Client: My target is a 14-3-3 domain-containing protein from Pentapetalae: MIAEFKVGNEHKDAAEDTMIAYKAAQDIALTELAPTHPIRLGLALNFSVFYYEILNASEKACSMAKQAFEEAIAELDTLGEESYKDSTLIMQLLRDNLILWTSDMQVLHFFK

My starting antibody Fv is: VH: EVQLLESGGGLVQPGGSLRLSCAASGFSFSGSYMNWVRQAPGKGLEWVSSISSDGGSTYYADSVKGRFTISRDNSKNTLYLQMNSLRAEDTAVYYCAGSVDRGLFLVWGQGTTVTVSS VL: DIQMTQSPSSLSASVGDRVTITCRSSQRIGAYLNWYQQKPGKAPKLLIFVASMLRSGVPSRFRGSGSETDFTLTISGLQPEDSATYYCQQDLSLLLTFGGGTKVEIK

Folding the sequences together gives this model.
């Protein structure tokens, strides 16, 4: 009982700390970076996976991934020559996760 | 802003050759999968060929395999389709289409018309 | 080769009608299904990706549904500007294929 309670509270606290960190990083990325920037896209990818896998919030995960993908395709002309490979790869991974989450496929993608 | 512009279409006799070009601007051509899609008069869309962003992988519909060659020059932001041994059934509007994703056609050109007749 | 079969090949409907277009694949394709709209004399444009996700700027009267082999595009409250030909397209395979198209005409 006490050990289960402690483990449960530590898991909840770790998830809440992760959420706070993701939200803080997201605020900075949305303020400082273009929708096509690989850091902004990679954050959206990993944050959406956190919603899907850790929080079991599949609708929010899909909404976040779709929004990041759509904002990037609306501003394709902001893709820099230095970062376009990373950005386009992450956009592909966002779409692949959306497909996985709307079908029975089980493999998830992350950006390192 | 984001644009694809095809050129090189025209009238050609059966057995002839033609080279199509597609000039890209306003987006990262080098980061994009590129495609040719054609449409015969009064008919539906037919995928013709795809090329990976670095040109390392190429794919062809069975109807054109061995006769058509897709290529790209990333330094010129230009996609090409070399069409050899042309047949009447190759008569179509040819669209250039691009995507950050394989198989998703986000950006389309206006098309160039190829007519193969005697 | 993954064959995509659309039905009907054409339809005629009135403004305000609900229109349903079906697309069937010859094998399971998950949600690797896109929908395009093409108006006469124009290039196609992407409406829906991932079977059900509306592209930004597409009116909410368009809805995509289905997975695996059976897919549906629905237009609820048909408008005059929706007169066009609609194509489904799979991108599970490296060999991409389109459906035969469905022409939607306004009465």
């Amino acid at each position: 009982m006490i050990a289960e309670f402690k483990v449960g509270n530590e898991h909840k606290d770790a998830a809440e700390d992760t959420m706070i960190a993701y939200k803080a990083a997201q605020d900075i990325a949305l303020t400082e970076l273009a929708p096509t920037h690989p850091i902004r896209l990679g954050l959206a990818l990993n944050f959406s996976v956190f919603y899907y896998e850790i929080l079991n919030a599949s609708e929010k995960a899909c909404s976040m991934a779709k929004q990041a993908f759509e904002e990037a395709i609306a501003e394709l002309d902001t893709l820099g020559e230095e970062s376009y490979k990373d950005s386009t790869l992450i956009m592909q991974l966002l779409r692949d996760n959306l497909i996985l989450w709307t079908s029975d496929m089980q493999v998830l993608h992350f950006f390192k | 802003e984001v644009q694809l512009l095809e050129s090189g279409g025209g009238l050609v006799q059966p057995g002839g050759s033609l080279r199509l070009s597609c000039a890209a601007s306003g987006f990262s051509f080098s980061g994009s999968y590129m495609n040719w899609v054609r449409q015969a008069p009064g008919k539906g869309l037919e995928w013709v060929s795809s090329i990976s962003s670095d040109g390392g992988s190429t794919y062809y519909a069975d109807s054109v395999k061995g006769r058509f060659t897709i290529s790209r020059d990333n330094s010129k932001n230009t996609l090409y389709l070399q069409m050899n041994s042309l047949r009447a059934e190759d008569t179509a509007v040819y669209y250039c289409a691009g995507s950050v994703d394989r198989g998703l056609f986000l950006v389309w050109g206006q098309g160039t018309t190829v007519t193969v007749s005697s | 080769d993954i064959q995509m079969t659309q039905s009907p090949s054409s339809l005629s409907a009135s403004v305000g009608d609900r229109v349903t277009i079906t697309c069937r694949s010859s094998q399971r394709i998950g949600a690797y299904l896109n929908w395009y709209q093409q108006k006469p004399g124009k290039a196609p444009k992407l409406l829906i990706f991932v079977a059900s996700m509306l592209r930004s700027g597409v009116p909410s009267r368009f809805r995509g549904s289905g997975s695996e082999t059976d897919f549906t595009l629905t237009i609820s409250g048909l408008q005059p500007e929706d007169s066009a030909t609609y194509y489904c397209q799979q991108d599970l395979s490296l060999l991409l294929t389109f459906g035969g198209g469905t022409k939607v005409e306004i009465k």

Where do they meet?

Consultant: On a mostly helical surface, where the antibody covers hydrophobic F69, I73, L76, M91, L98 and I99, and both H:D101 and L:D91 form salt bridges with R95. H: and L: mark the heavy and light chains, each numbered sequentially; target residues have no prefix. All structures and outcomes here are computed rather than measured, and may be mistaken.

Client: L:A31, in CDR-L1, touches I99 and T102. What is the expected binding outcome of L:A31N?

Consultant: Probably greatly diminished binding. No reliable pose emerges, so new contacts are unknown. The larger, polar asparagine may fit poorly against I99.

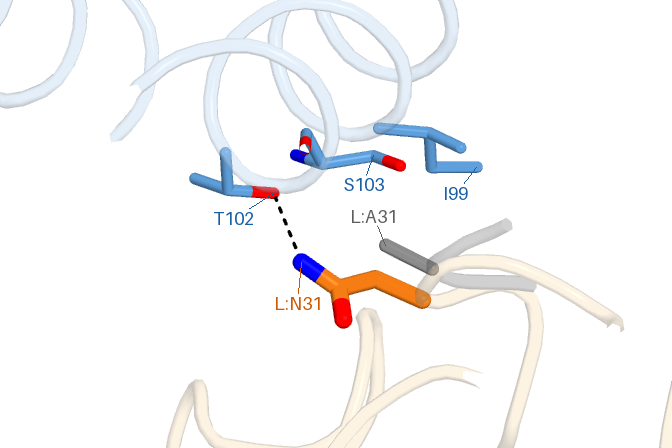
L:A31N near I99, T102 and S103, with the old side chain gray, the new one orange and target residues blue. Dashes in these pictures mark polar contacts in a single prediction; the text follows the consensus of the predictions, so the two can differ.

Client: H:V100, in CDR-H3, meets T88 and M91, and its backbone hydrogen-bonds to Q92. What would you anticipate from H:V100Y?

Consultant: A steep predicted decline, with no dependable placement of the antibody. Tyrosine is probably too bulky for the space valine fills.

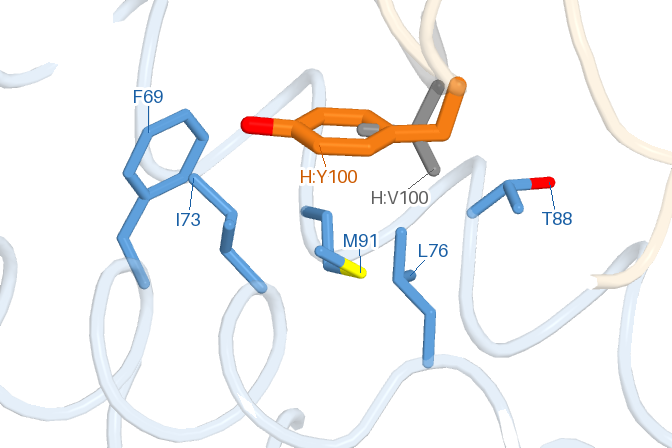
H:V100Y with target F69, I73, L76, T88 and M91.

Client: Neighboring H:D101 touches Q92 and pairs with R95. Is H:D101W a gain or a loss?

Consultant: Seemingly a large loss in predicted binding, leaving the pose uncertain. Tryptophan removes the charge and adds bulk, and either could be responsible.

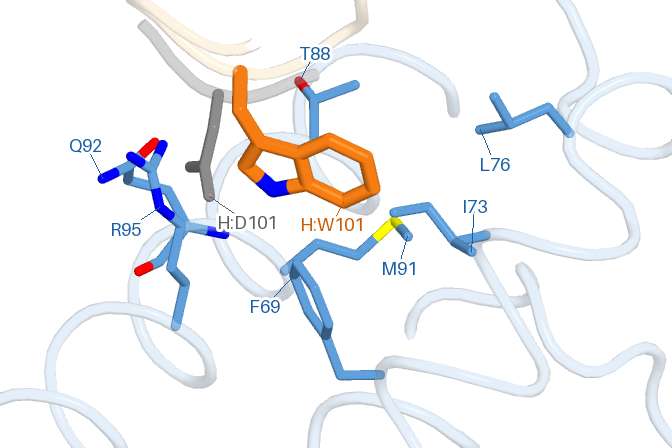
H:D101W with target residues including M91, Q92 and R95.

Client: H:G26, in CDR-H1, only grazes L76 and D77. What is expected of H:G26P?

Consultant: Probably much improved binding, by the predictions, so this becomes the running best. Proline merely brushes D77, while H:V100 gains contact with L76. Proline restricts the backbone, so it may help by steadying the loop.

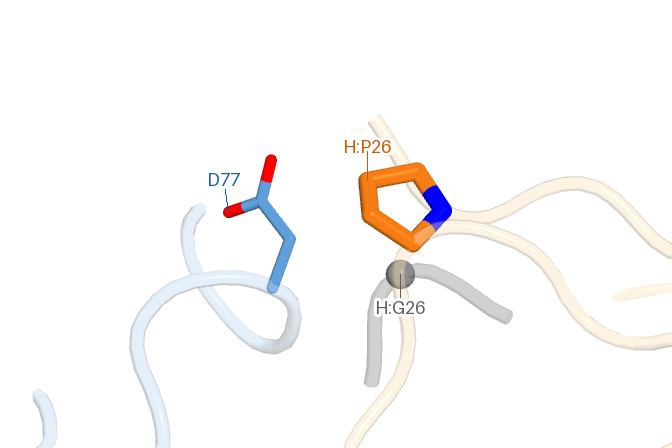
H:G26P beside target D77.

Client: L:S56, in CDR-L2, hydrogen-bonds to E70 through its backbone. What would you anticipate from adding L:S56F?

Consultant: A predicted improvement, and it joins H:G26P in the running best. The backbone bond stays, and phenylalanine rests against Q67 and E70, probably burying surface that serine cannot reach.

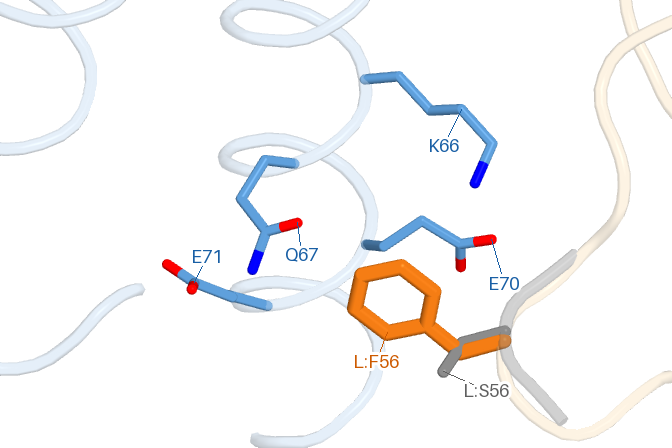
L:S56F with target K66, Q67, E70 and E71.

Client: Framework residue L:F49 lies against F69 and E70. Is L:F49W a gain or a loss?

Consultant: Seemingly neither; a predicted wash, so phenylalanine stays. Tryptophan keeps those neighbors, reaches K66, R95 and L98, and hydrogen-bonds to E70. The contacts don't explain why that brings no benefit.

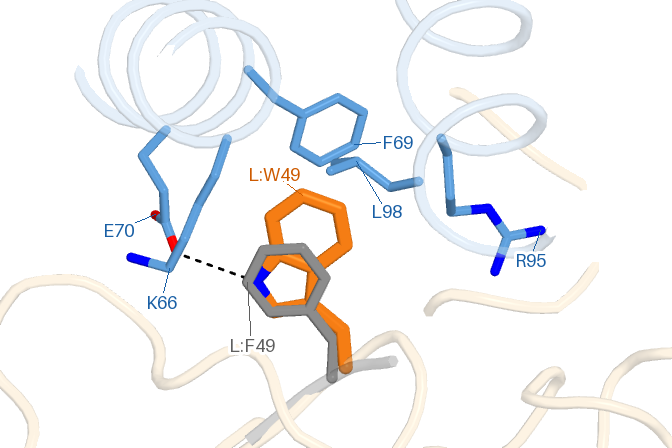
L:F49W with target K66, F69, E70, R95 and L98.

Client: In the running best, L:R55 of CDR-L2 forms a salt bridge with E70. What is the expected outcome of L:R55F?

Consultant: Probably much weaker binding, as the model finds no convincing pose. A neutral ring cannot replace the charge pairing, which likely helps anchor this loop.

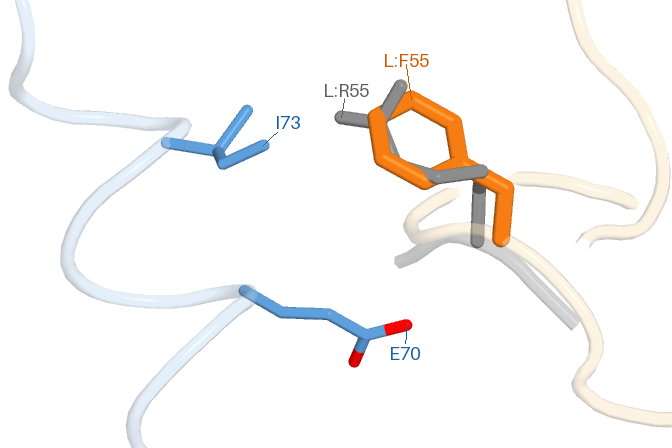
L:R55F with target E70 and I73.

Client: H:R102, in CDR-H3, makes only glancing contact with R95. If you tried H:R102D, what would you anticipate?

Consultant: A sharp predicted decline, without a trustworthy pose. An acid near R95 might look attractive, and the faint original contact doesn't explain the result. Arginine may support the loop's shape or charge balance.

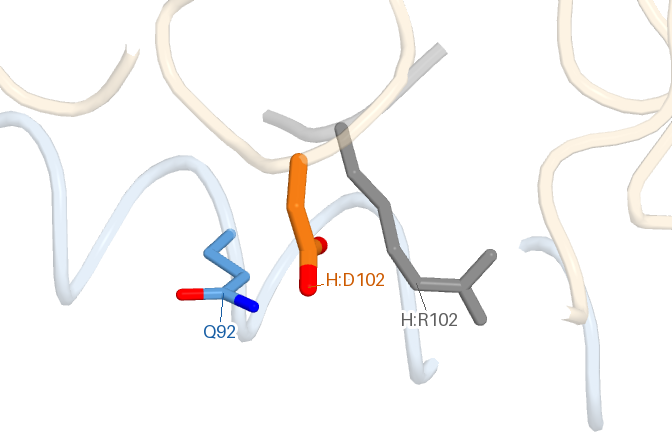
H:R102D with target Q92.

Client: H:L104, in the same loop, sits against F69 and R95. Is H:L104G a gain or a loss, in your view?

Consultant: Seemingly a large loss in modelled binding. Glycine holds no steady target contact, H:V100 loses T88, and the bridge from H:D101 to R95 disappears. Leucine probably both covers F69 and positions its neighbors.

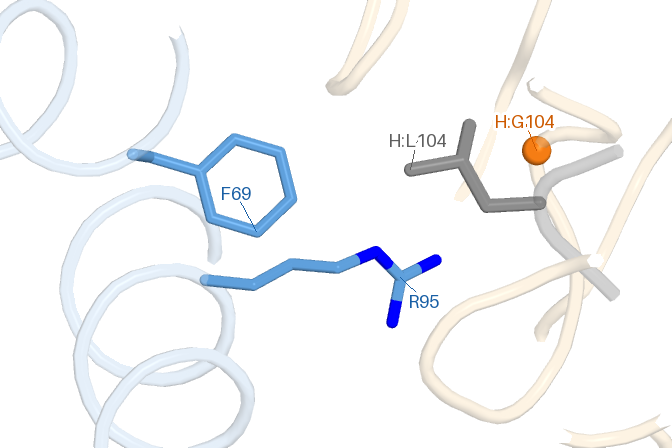
H:L104G with target F69 and R95.

Client: H:L106, also in CDR-H3, touches I73. What is expected of H:L106I?

Consultant: Probably unchanged binding, as modelled, so leucine is kept. Isoleucine also touches I73, suggesting that either hydrophobic shape serves.

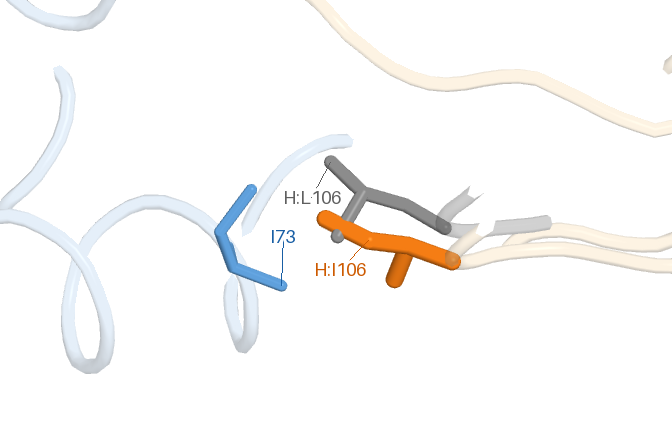
H:L106I beside target I73.

Client: H:S28, in CDR-H1, meets L79 in a target loop. What would you anticipate from H:S28D?

Consultant: A predicted decline. Aspartate touches G80 instead of L79. Its charge may be unwelcome beside that hydrophobic leucine and the acidic E81.

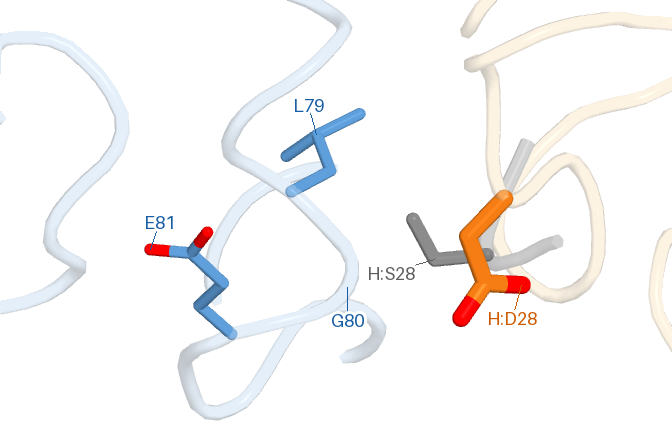
H:S28D with target L79, G80 and E81.

Client: L:M53, in CDR-L2, lies against C62 and K66. Is L:M53I a gain or a loss?

Consultant: Seemingly a large loss, by the predictions. Isoleucine keeps K66 but trades C62 for L98, and L:F56 loses its backbone bond to E70. The shorter, branched side chain may shift the loop.

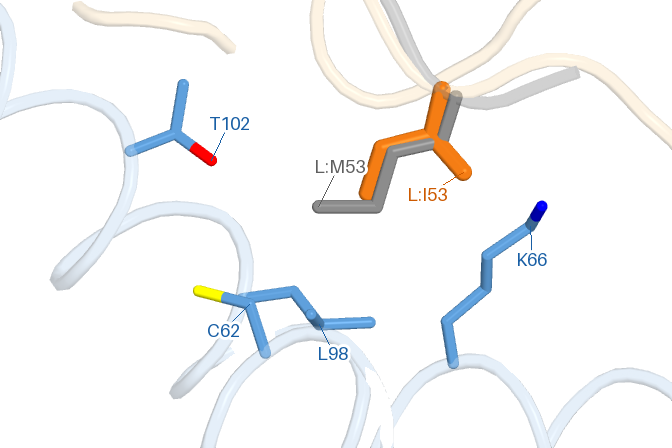
L:M53I with target C62, K66, L98 and T102.

Client: L:Y32, in CDR-L1, rests on I99. What is the expected outcome of L:Y32F?

Consultant: Probably greatly diminished binding, with no reliable predicted pose. Only the hydroxyl is removed, and the I99 contact doesn't explain its importance. It might help organize the antibody's own loops.

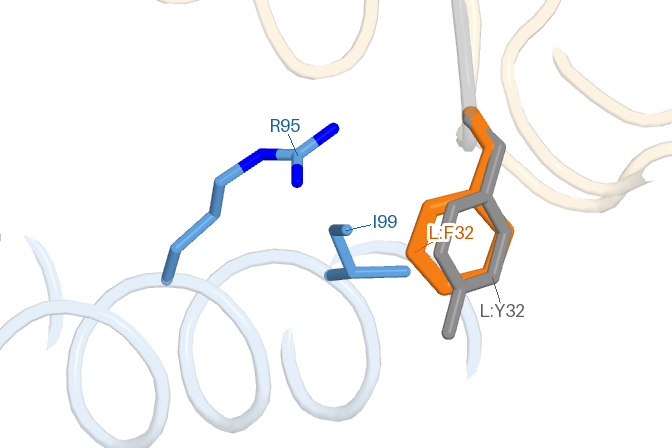
L:Y32F overlaid on the earlier design's pose, with target R95 and I99.

Client: L:V50, in CDR-L2, nestles against L98, I99 and T102. What would you anticipate from L:V50D?

Consultant: A steep predicted decline, with the antibody's position unresolved. Burying a carboxylate against this largely hydrophobic patch probably costs too much in lost hydration.

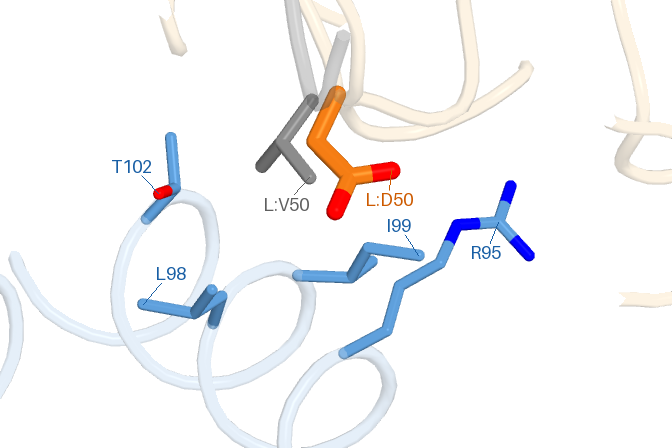
L:V50D overlaid on the earlier design's pose, with target R95, L98, I99 and T102.

Client: H:D101 touches Q92 and bridges to R95, but also sits near the like-charged D96. Is H:D101S a gain or a loss?

Consultant: Seemingly a large loss in predicted binding. Serine touches R95 without a salt bridge. Since small serine and the earlier trial's bulky tryptophan both fare badly, the charge pairing likely outweighs any repulsion from D96.

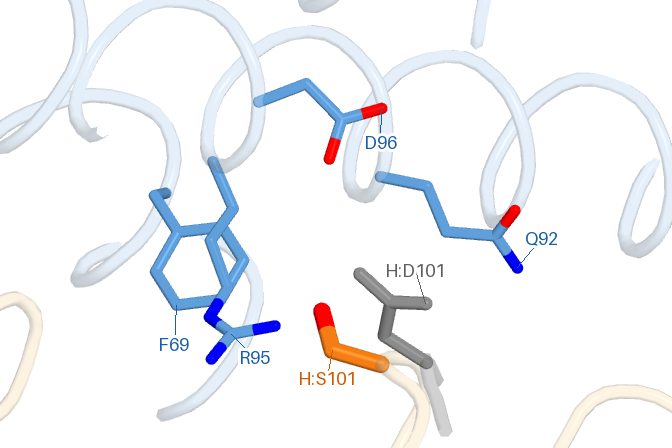
H:D101S with target F69, Q92, R95 and D96.

Client: H:G31, in CDR-H1, just brushes Y84. What is expected of H:G31A?

Consultant: Probably diminished binding, as computed. Alanine contacts Y84 and T88, but its methyl group may crowd them, or the loop may need glycine's backbone freedom.

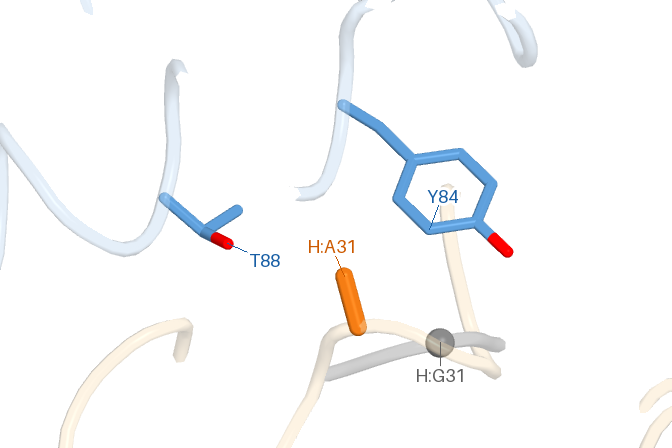
H:G31A with target Y84 and T88.

Client: Which design is best overall?

Consultant: The one carrying the substitutions H:G26P/L:S56F. Its interface is modelled with confidence, and it is predicted to be far better than the start: VH: EVQLLESGGGLVQPGGSLRLSCAASPFSFSGSYMNWVRQAPGKGLEWVSSISSDGGSTYYADSVKGRFTISRDNSKNTLYLQMNSLRAEDTAVYYCAGSVDRGLFLVWGQGTTVTVSS VL: DIQMTQSPSSLSASVGDRVTITCRSSQRIGAYLNWYQQKPGKAPKLLIFVASMLRFGVPSRFRGSGSETDFTLTISGLQPEDSATYYCQQDLSLLLTFGGGTKVEIK

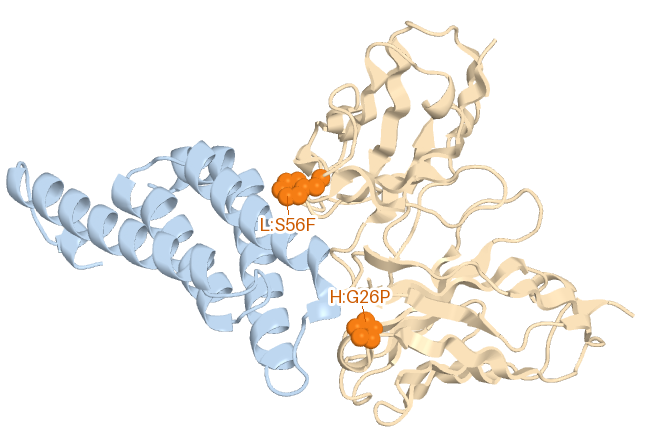
The whole final complex, target pale blue and binder pale orange, with the H:G26P/L:S56F side chains as orange spheres.

Client: So what does this target want from a binder?

Consultant: The predictions favor hydrophobic packing combined with charge pairs: acidic H:D101 facing R95, alongside the untested L:D91, and basic L:R55 facing E70. For packing, they favor compact valines at H:V100 against T88 and M91 and at L:V50 against L98 and I99, leucine at H:L104 against F69, and flexible methionine at L:M53. L:F49 tolerates tryptophan and H:L106 tolerates isoleucine, without benefit.

Around that core, they favor proline at H:P26 and an aromatic ring at L:F56 over Q67 and E70, while keeping L:Y32, H:R102 and the small L:A31, H:S28 and H:G31. They disfavor breaking the salt bridges, enlarging H:V100, stripping the side chain from H:L104, and introducing aspartate at L:V50, H:S28 or H:R102.